An arginine on a strand stands out in this site on the DUF952 domain-containing protein from Lysobacter, offering a positive charge among loops rich in alanine and proline. Our binder is an antibody Fv. The structures are computed, and each verdict comes from a prediction about the interface rather than from a measured affinity.

The target: MSSIDRDAAPEHGAATVSGADERKPAARAEFAGTHPRPDTIFHFATPADWQRAQASGAYAPDGWTREGFVHCATLAQLDGVIERHQRGRGALLRLSIDAAALGAALRYDWSERSGDYFPHVYAPIPLDAVRAVEPFAAPP

The starting design: VH: QVQLVQSGAEVKKPGASVKVSCKASGYTFTKYIMHWVRQAPGQGLEWMGYILANLSFVKYNEKFRGKATMTSDTSASTAYMELSSLRSDDTAVYYCARPSFTSPAFDYWGQGTTVTVSS VL: DIVMTQSPSTLSASVGDRVTITCKASQDVEFRVAWYQQKPGKAPKLLISDATNLESGVPSRFSGSGSGTEFTLTISSLQPDDFATYFCQQDHSFPWTFGQGTKLEIK

This is the structural model for those sequences.
Amino acid sequence: MSSIDRDAAPEHGAATVSGADERKPAARAEFAGTHPRPDTIFHFATPADWQRAQASGAYAPDGWTREGFVHCATLAQLDGVIERHQRGRGALLRLSIDAAALGAALRYDWSERSGDYFPHVYAPIPLDAVRAVEPFAAPP
Amino acid sequence: QVQLVQSGAEVKKPGASVKVSCKASGYTFTKYIMHWVRQAPGQGLEWMGYILANLSFVKYNEKFRGKATMTSDTSASTAYMELSSLRSDDTAVYYCARPSFTSPAFDYWGQGTTVTVSS
Amino acid sequence: DIVMTQSPSTLSASVGDRVTITCKASQDVEFRVAWYQQKPGKAPKLLISDATNLESGVPSRFSGSGSGTEFTLTISSLQPDDFATYFCQQDHSFPWTFGQGTKLEIK
């Protein structure tokens, strides 16, 4: 078994983020089983993409079909997502999405770059699953 | 114990259609995407698309749009794939496959359904 | 579509050998590669996900490496049960695509 520390989300009181490049998290399946799967997930939409969703009945950002899923974040992940991906995007809408309404479409996929599991939605998100739409001004 | 059991082999003439079934057990059917993959004789694997039963959403590989129609019956925990206007080059083994809990990779596969199209 | 090109197409080896199978993606797929083993008449079996993650129940002689466009499956000491066809697959961009396969045969 690896004596190298892991980047795993900790059990209570446990692991820290590894400082060594060679360190790996504990088995990804175990890590995935310990991280939160909250009832609400979030997405930052442009007004244009949201307006298009009103006409079609389901939301997906323009161009989503290349990856085949919509990128979302948990509440705990929002600050990181804003810092890494939302800067310079101007006026956005933060969508609050009911995770239970998504069923199998919602998966938590491992991001090697972030060392964490992120919610991805493998279908356009039905408007019925969107519980709130809030203006959000992206930082410069 | 996850299990995917597919319908039996089919021999068809050109122009016919066939509907392959994939009955799932050992997990909650609506909590996982179901994929379809084909393998022509002596050839590699081709991803055909997937179905999300709880959202009635299907994503097709565009190569198979119009050839394949994917449906499901949630009450029977069964996915279906219908192939229409069969041609000899539709001869293949067709697999259903389910992703793992932790990755998109296919951890569980049906045993495969051989469809043979011959005149 | 992203083309996954495996080499070699056929590999002859003896029990105990170290074997390496490579897979080249036509575009950057990050770590989004899986490896499967397939025996005649059977469905593929998942060995490796996310380029390097050994699946539960897969013998430790199997390992995966690589990122970006170049990926490798290694069997450190070949066993009789390992003679099969191996496929890589990217799950980075739709349509998801498989390599053409590498048949590993007994010498």

Numbering is sequential along each chain, with no antibody scheme. Binder residues are marked heavy or light, and the rest are the target's. Each variant is compared with the template, the best design so far.

## Heavy L52I

We begin in CDR-H2, where heavy L52 rests against A104 and A105. Isoleucine here is predicted to boost binding greatly, and becomes part of the template. It keeps both alanines and adds Y122, while heavy P104 picks up D109. The two side chains are isomers, so the gain probably comes from shape.

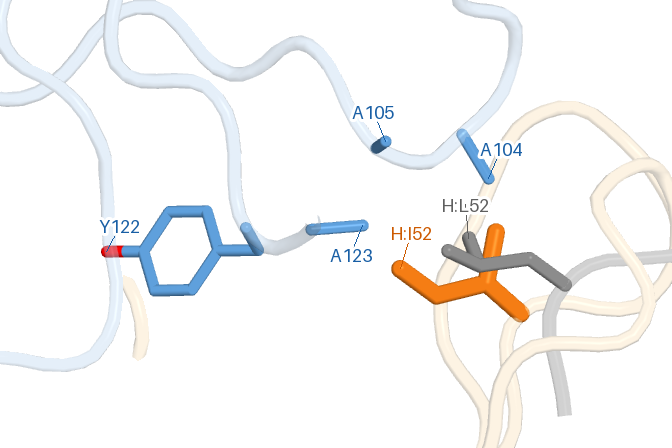
Heavy L52I with A104, A105, Y122 and A123, the old side chain gray, the new one orange and the target's residues blue. Throughout, dashed lines are the polar contacts of just the one model drawn; the text goes by what most predictions agree on, which may be fewer bonds.

## Heavy N54S + P99E + F101K

Heavy N54 hydrogen-bonds to the backbone of L102 and A104, heavy P99 lies against R107, and heavy F101 meets A32 and R37. The variant is predicted to bind more tightly, so we carry all three edits forward.

The pose shifts, and heavy E99 forms a salt bridge with R107. Heavy S54 only grazes A104, heavy K101 has no steady partner, and heavy F57 gains W64. The charge pair may outweigh several lost hydrogen bonds, but no edit is tested alone.

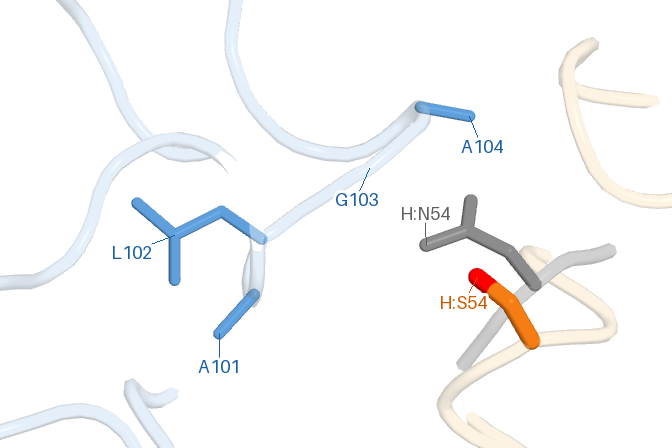
Heavy N54S beside A101, L102, G103 and A104.

## Heavy Y50R

Heavy Y50 makes a hydrogen bond to the backbone of Y122. What happens with arginine? It is predicted to diminish binding sharply, and the template stands. Notice that the hydrogen bond survives. The likely trouble is the new positive charge close to R107, perhaps along with the loss of the ring.

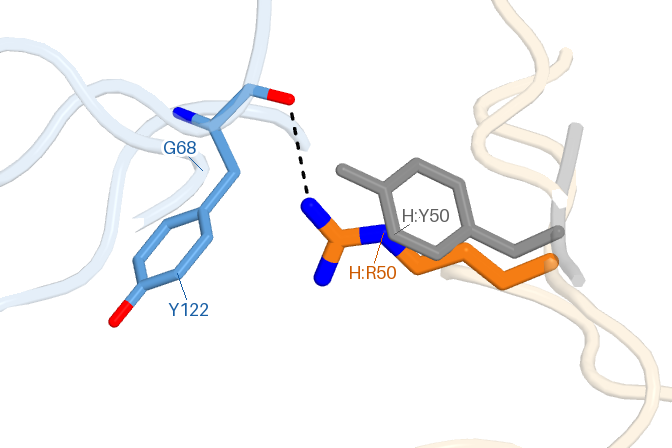
Heavy Y50R with G68 and Y122.

## Heavy Y50I

Now isoleucine replaces that same partner of the Y122 backbone. This is predicted to be severely damaging, and we keep the tyrosine. No reliable pose emerges, so there are no new contacts to read. Taking both substitutions together, we can infer that the position prefers a hydrogen-bonding side chain without a positive charge.

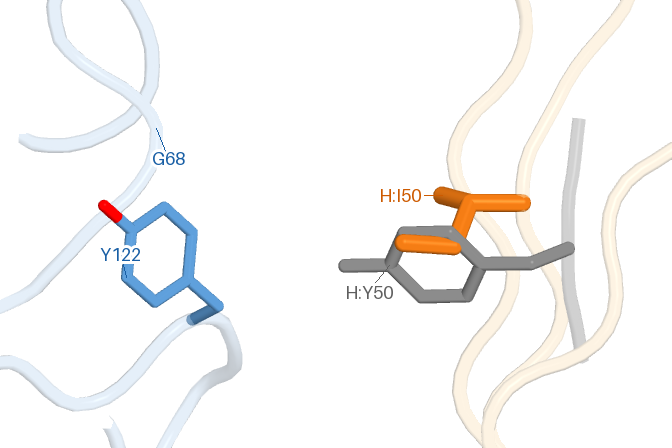
Heavy Y50I with G68 and Y122.

## Light E30Y

Over in CDR-L1, light E30 just brushes E112. With tyrosine, the design is predicted to bind more weakly, and we set it aside. The ring reaches P10 through G13 and hydrogen-bonds to the H12 backbone. Meanwhile the pose shifts, parting light F31 from R28 and light T52 from P25. Contacts near the target's possibly flexible N-terminus may be a poor exchange.

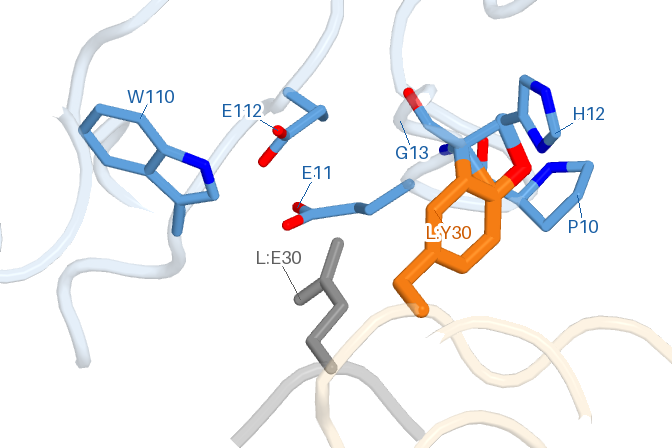
Light E30Y with P10 through G13, W110 and E112.

## Heavy Y50A + heavy L55F + light F94H

Heavy Y50 holds the Y122 backbone, heavy L55 skims a nonpolar patch including L102 and P126, and light F94 sits against G68 and Y122. The combination is predicted to diminish binding greatly and is dropped. Its pose is too uncertain to interpret. Losing heavy Y50 could be enough, though the other edits may contribute.

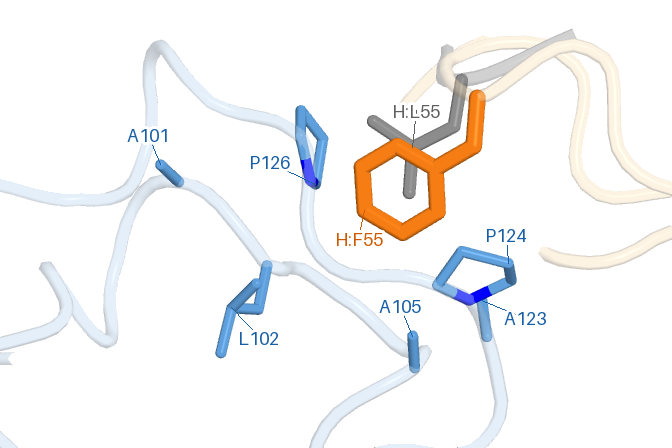
Heavy L55F with A101, L102, A105, A123, P124 and P126.

## Light F31Y

Light F31 leans on R28, W110 and E112. Adding a hydroxyl is predicted to be tolerated, without a gain that would change the template. In a shifted pose, the tyrosine retains R28 and W110, which suggests that the shared ring does the work.

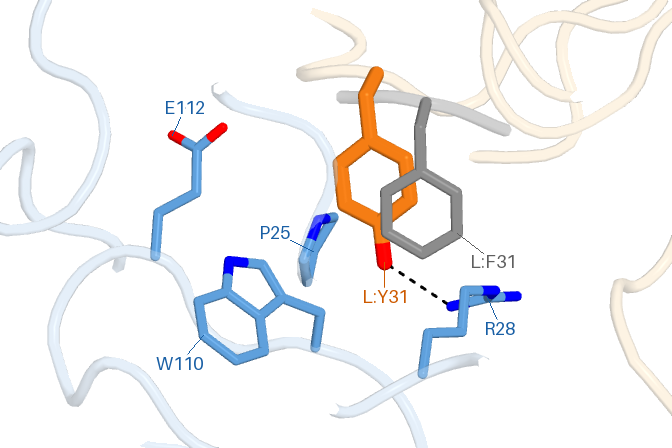
Light F31Y among P25, R28, W110 and E112.

## Heavy P104H

In CDR-H3, heavy P104 rests on R107. Histidine is predicted to be advantageous, and this variant becomes the template.

The new residue hydrogen-bonds to R107, D109 and Y122, and lies against both R107 and Y122. As the pose adjusts, heavy S100 and heavy S103 gain backbone hydrogen bonds to R107, although light F31 leaves R28. Unlike proline's ring, imidazole can both donate and accept hydrogen bonds, which plausibly suits this polar spot.

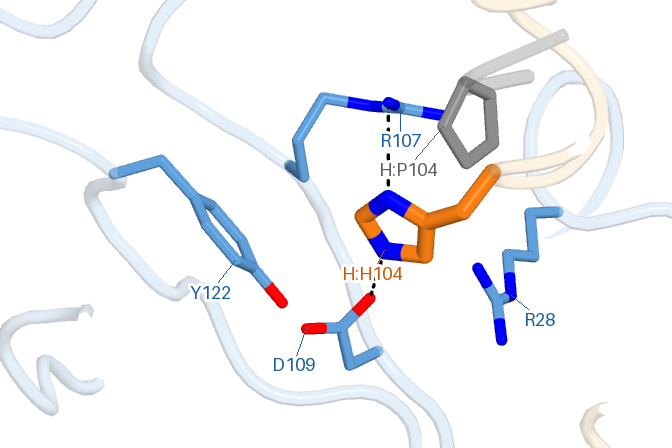
Heavy P104H with R28, R107, D109 and Y122.

## Heavy E99W + light D28T + light E30Y

Heavy E99 pairs with R107, light D28 has no regular partner, and light E30 lies against the similarly charged E112. This variant is predicted to bind far more weakly, and we leave it behind.

The antibody sits differently, with heavy W99 on G103 and A104, light T28 grazing D21, and light Y30 hydrogen-bonding to R28 and Y117. The missing salt bridge is a likely cost, but remember that light E30Y is also unfavorable alone on an earlier template.

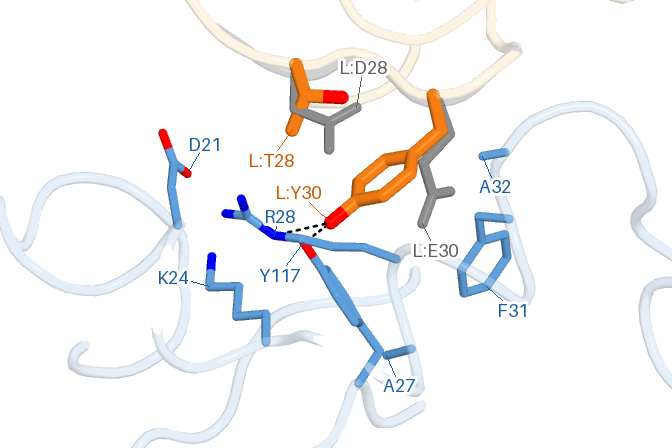
Light D28T + E30Y near the target's D21, K24, R28 and Y117, with the old binder laid onto the new pose.

## Heavy I33V + light D50Q + light N53E

Heavy I33 contacts A104, light D50 has a backbone hydrogen bond with K24, and light N53 skims that lysine. Predicted binding hardly moves, so neither does the template. Valine still reaches A104, while both new light residues only brush K24. That hydrogen bond appears dispensable, unless another change compensates.

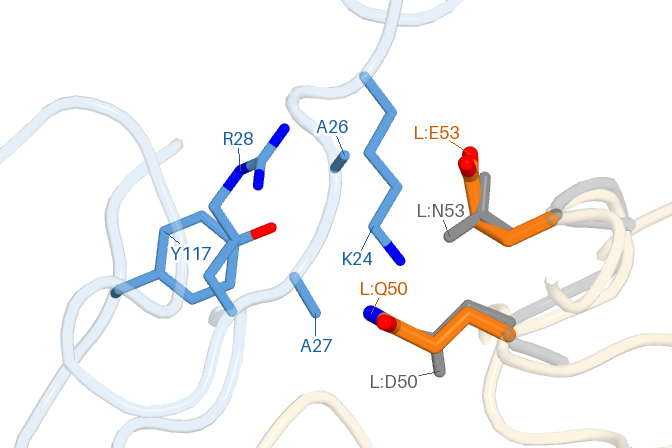
Light D50Q + N53E with K24, A26, A27, R28 and Y117.

## Heavy I52T + light D50N + light F94V

Heavy I52 touches A105 and Y122, light F94 touches G68 and Y122, and light D50 bonds to K24. Together, the edits are predicted to be very damaging, and none is kept.

Heavy T52 retains only A105, light N50 grazes K24, and light V94 meets R66, E67 and G68. The pose shifts, and heavy H104 loses its hydrogen bond to R107. Taking two hydrophobic neighbors away from Y122 is a plausible cause, though we cannot divide the blame.

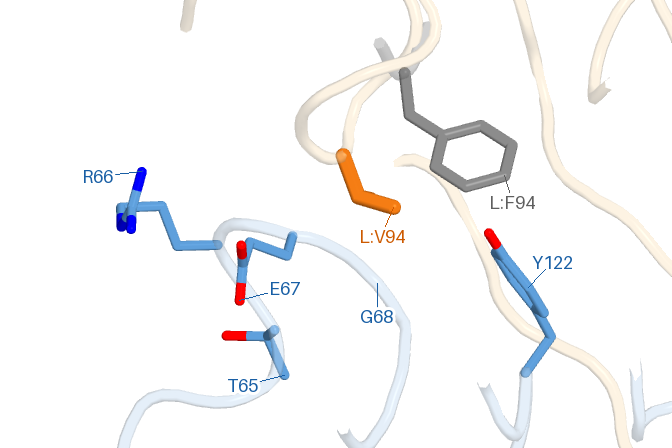
Light F94V with T65 through G68 and Y122.

## Heavy K31D + T102N + F106L

Heavy K31 is in glancing contact with A104, as heavy T102 is with A27 through A29, while heavy F106 makes no consistent contact. The set is predicted to be tolerated, and the template is unchanged. The replacements are similarly detached from the target, probably explaining why even a charge reversal matters little.

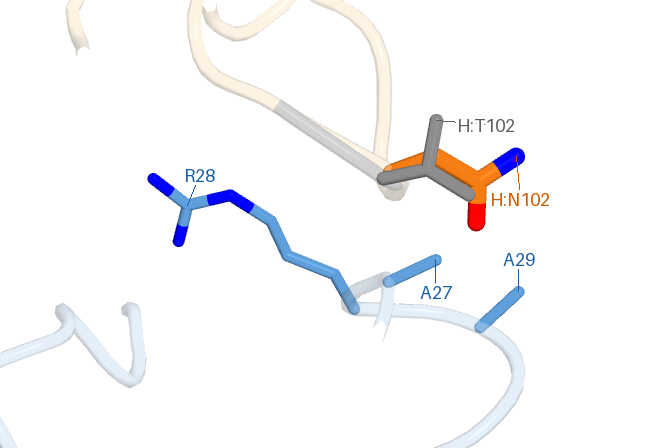
Heavy T102N beside A27, R28 and A29.

## Heavy T30Y

Heavy T30, in CDR-H1, scarcely reaches A104. Tyrosine is predicted to leave binding about the same, so threonine stays. The larger residue makes the same faint contact, apparently finding no surface for its ring.

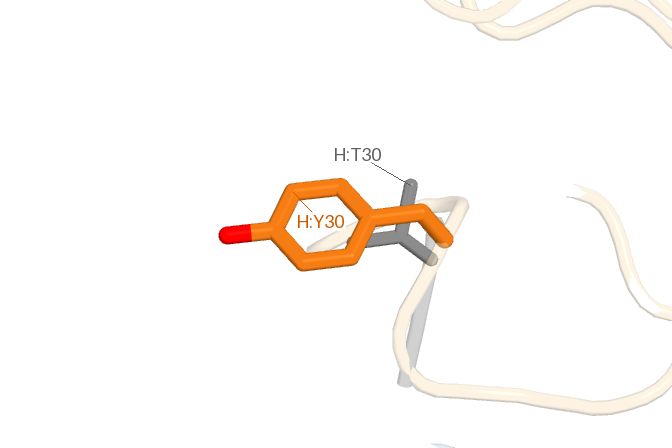
Heavy T30Y, with no target residue close enough to be drawn.

## Heavy L55I

Heavy L55 sits against P126. Its isomer is predicted to bind about as tightly, and is not adopted. Isoleucine keeps P126, while heavy I52 gains A104 and light F31 loses W110. Either branching pattern seems to serve here.

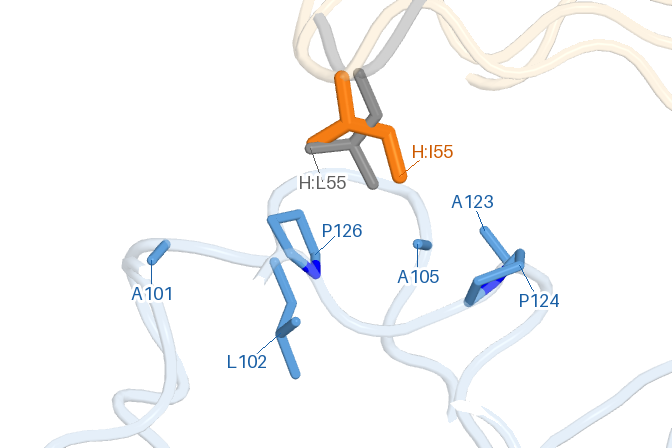
Heavy L55I with A101, L102, A105, A123, P124 and P126.

## Heavy Y50L + I52M + L55Y

Heavy Y50 bonds to the Y122 backbone, heavy I52 fits against A105 and Y122, and heavy L55 covers P126. Changing all three is predicted to diminish binding steeply, and the template holds. The antibody cannot be placed with confidence, so contacts offer no explanation, but the result matches every other replacement of heavy Y50.

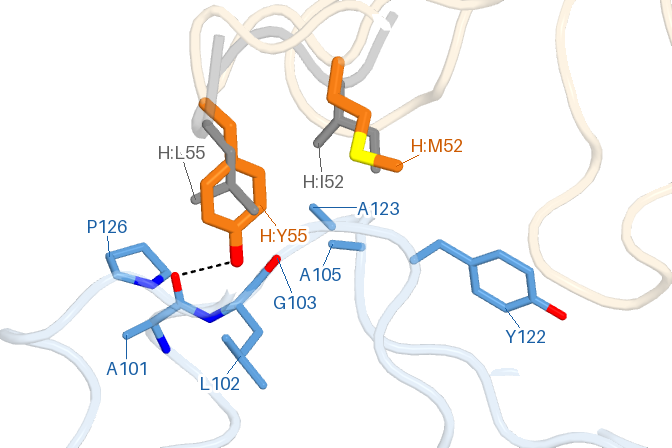
Heavy I52M + L55Y with L102, A105, Y122, A123 and P126.

## What the target asks of a binder

The best design is the heavy P104H variant, carrying heavy L52I + N54S + P99E + F101K + P104H. It is predicted to bind far more tightly than the start, through a confidently modelled interface.

Its sequence: VH: QVQLVQSGAEVKKPGASVKVSCKASGYTFTKYIMHWVRQAPGQGLEWMGYIIASLSFVKYNEKFRGKATMTSDTSASTAYMELSSLRSDDTAVYYCARESKTSHAFDYWGQGTTVTVSS VL: DIVMTQSPSTLSASVGDRVTITCKASQDVEFRVAWYQQKPGKAPKLLISDATNLESGVPSRFSGSGSGTEFTLTISSLQPDDFATYFCQQDHSFPWTFGQGTKLEIK

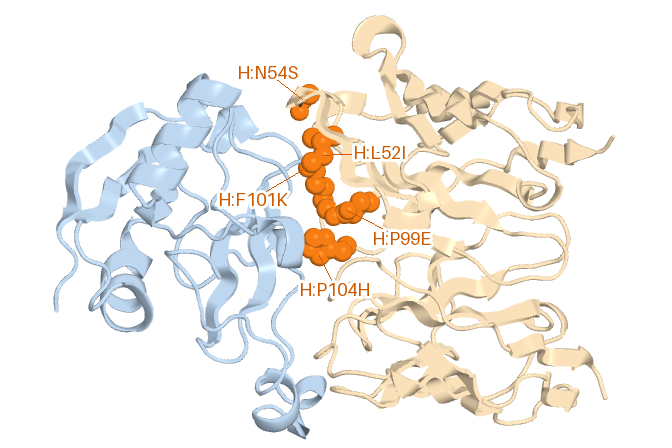
The whole final complex, with the target pale blue, the binder pale orange and side chains that differ from the start as orange spheres.

The predictions favor a binder built around R107 and Y122. For R107, that means glutamate at heavy 99, backbone hydrogen bonds from CDR-H3, and histidine at heavy 104, which also reaches D109 and Y122. For Y122, it means tyrosine at heavy 50 to bond with the backbone, with isoleucine at heavy 52 and phenylalanine at light 94 alongside. The evidence for heavy 99 and light 94 comes only from combined edits.

There is more freedom farther out, where heavy 33 and heavy 55 accept similar aliphatic side chains and light 31 takes phenylalanine or tyrosine. The predictions argue against replacing heavy Y50, bringing positive charge close to R107, thinning the packing around Y122, or putting tyrosine at light 30, even though it makes new contacts.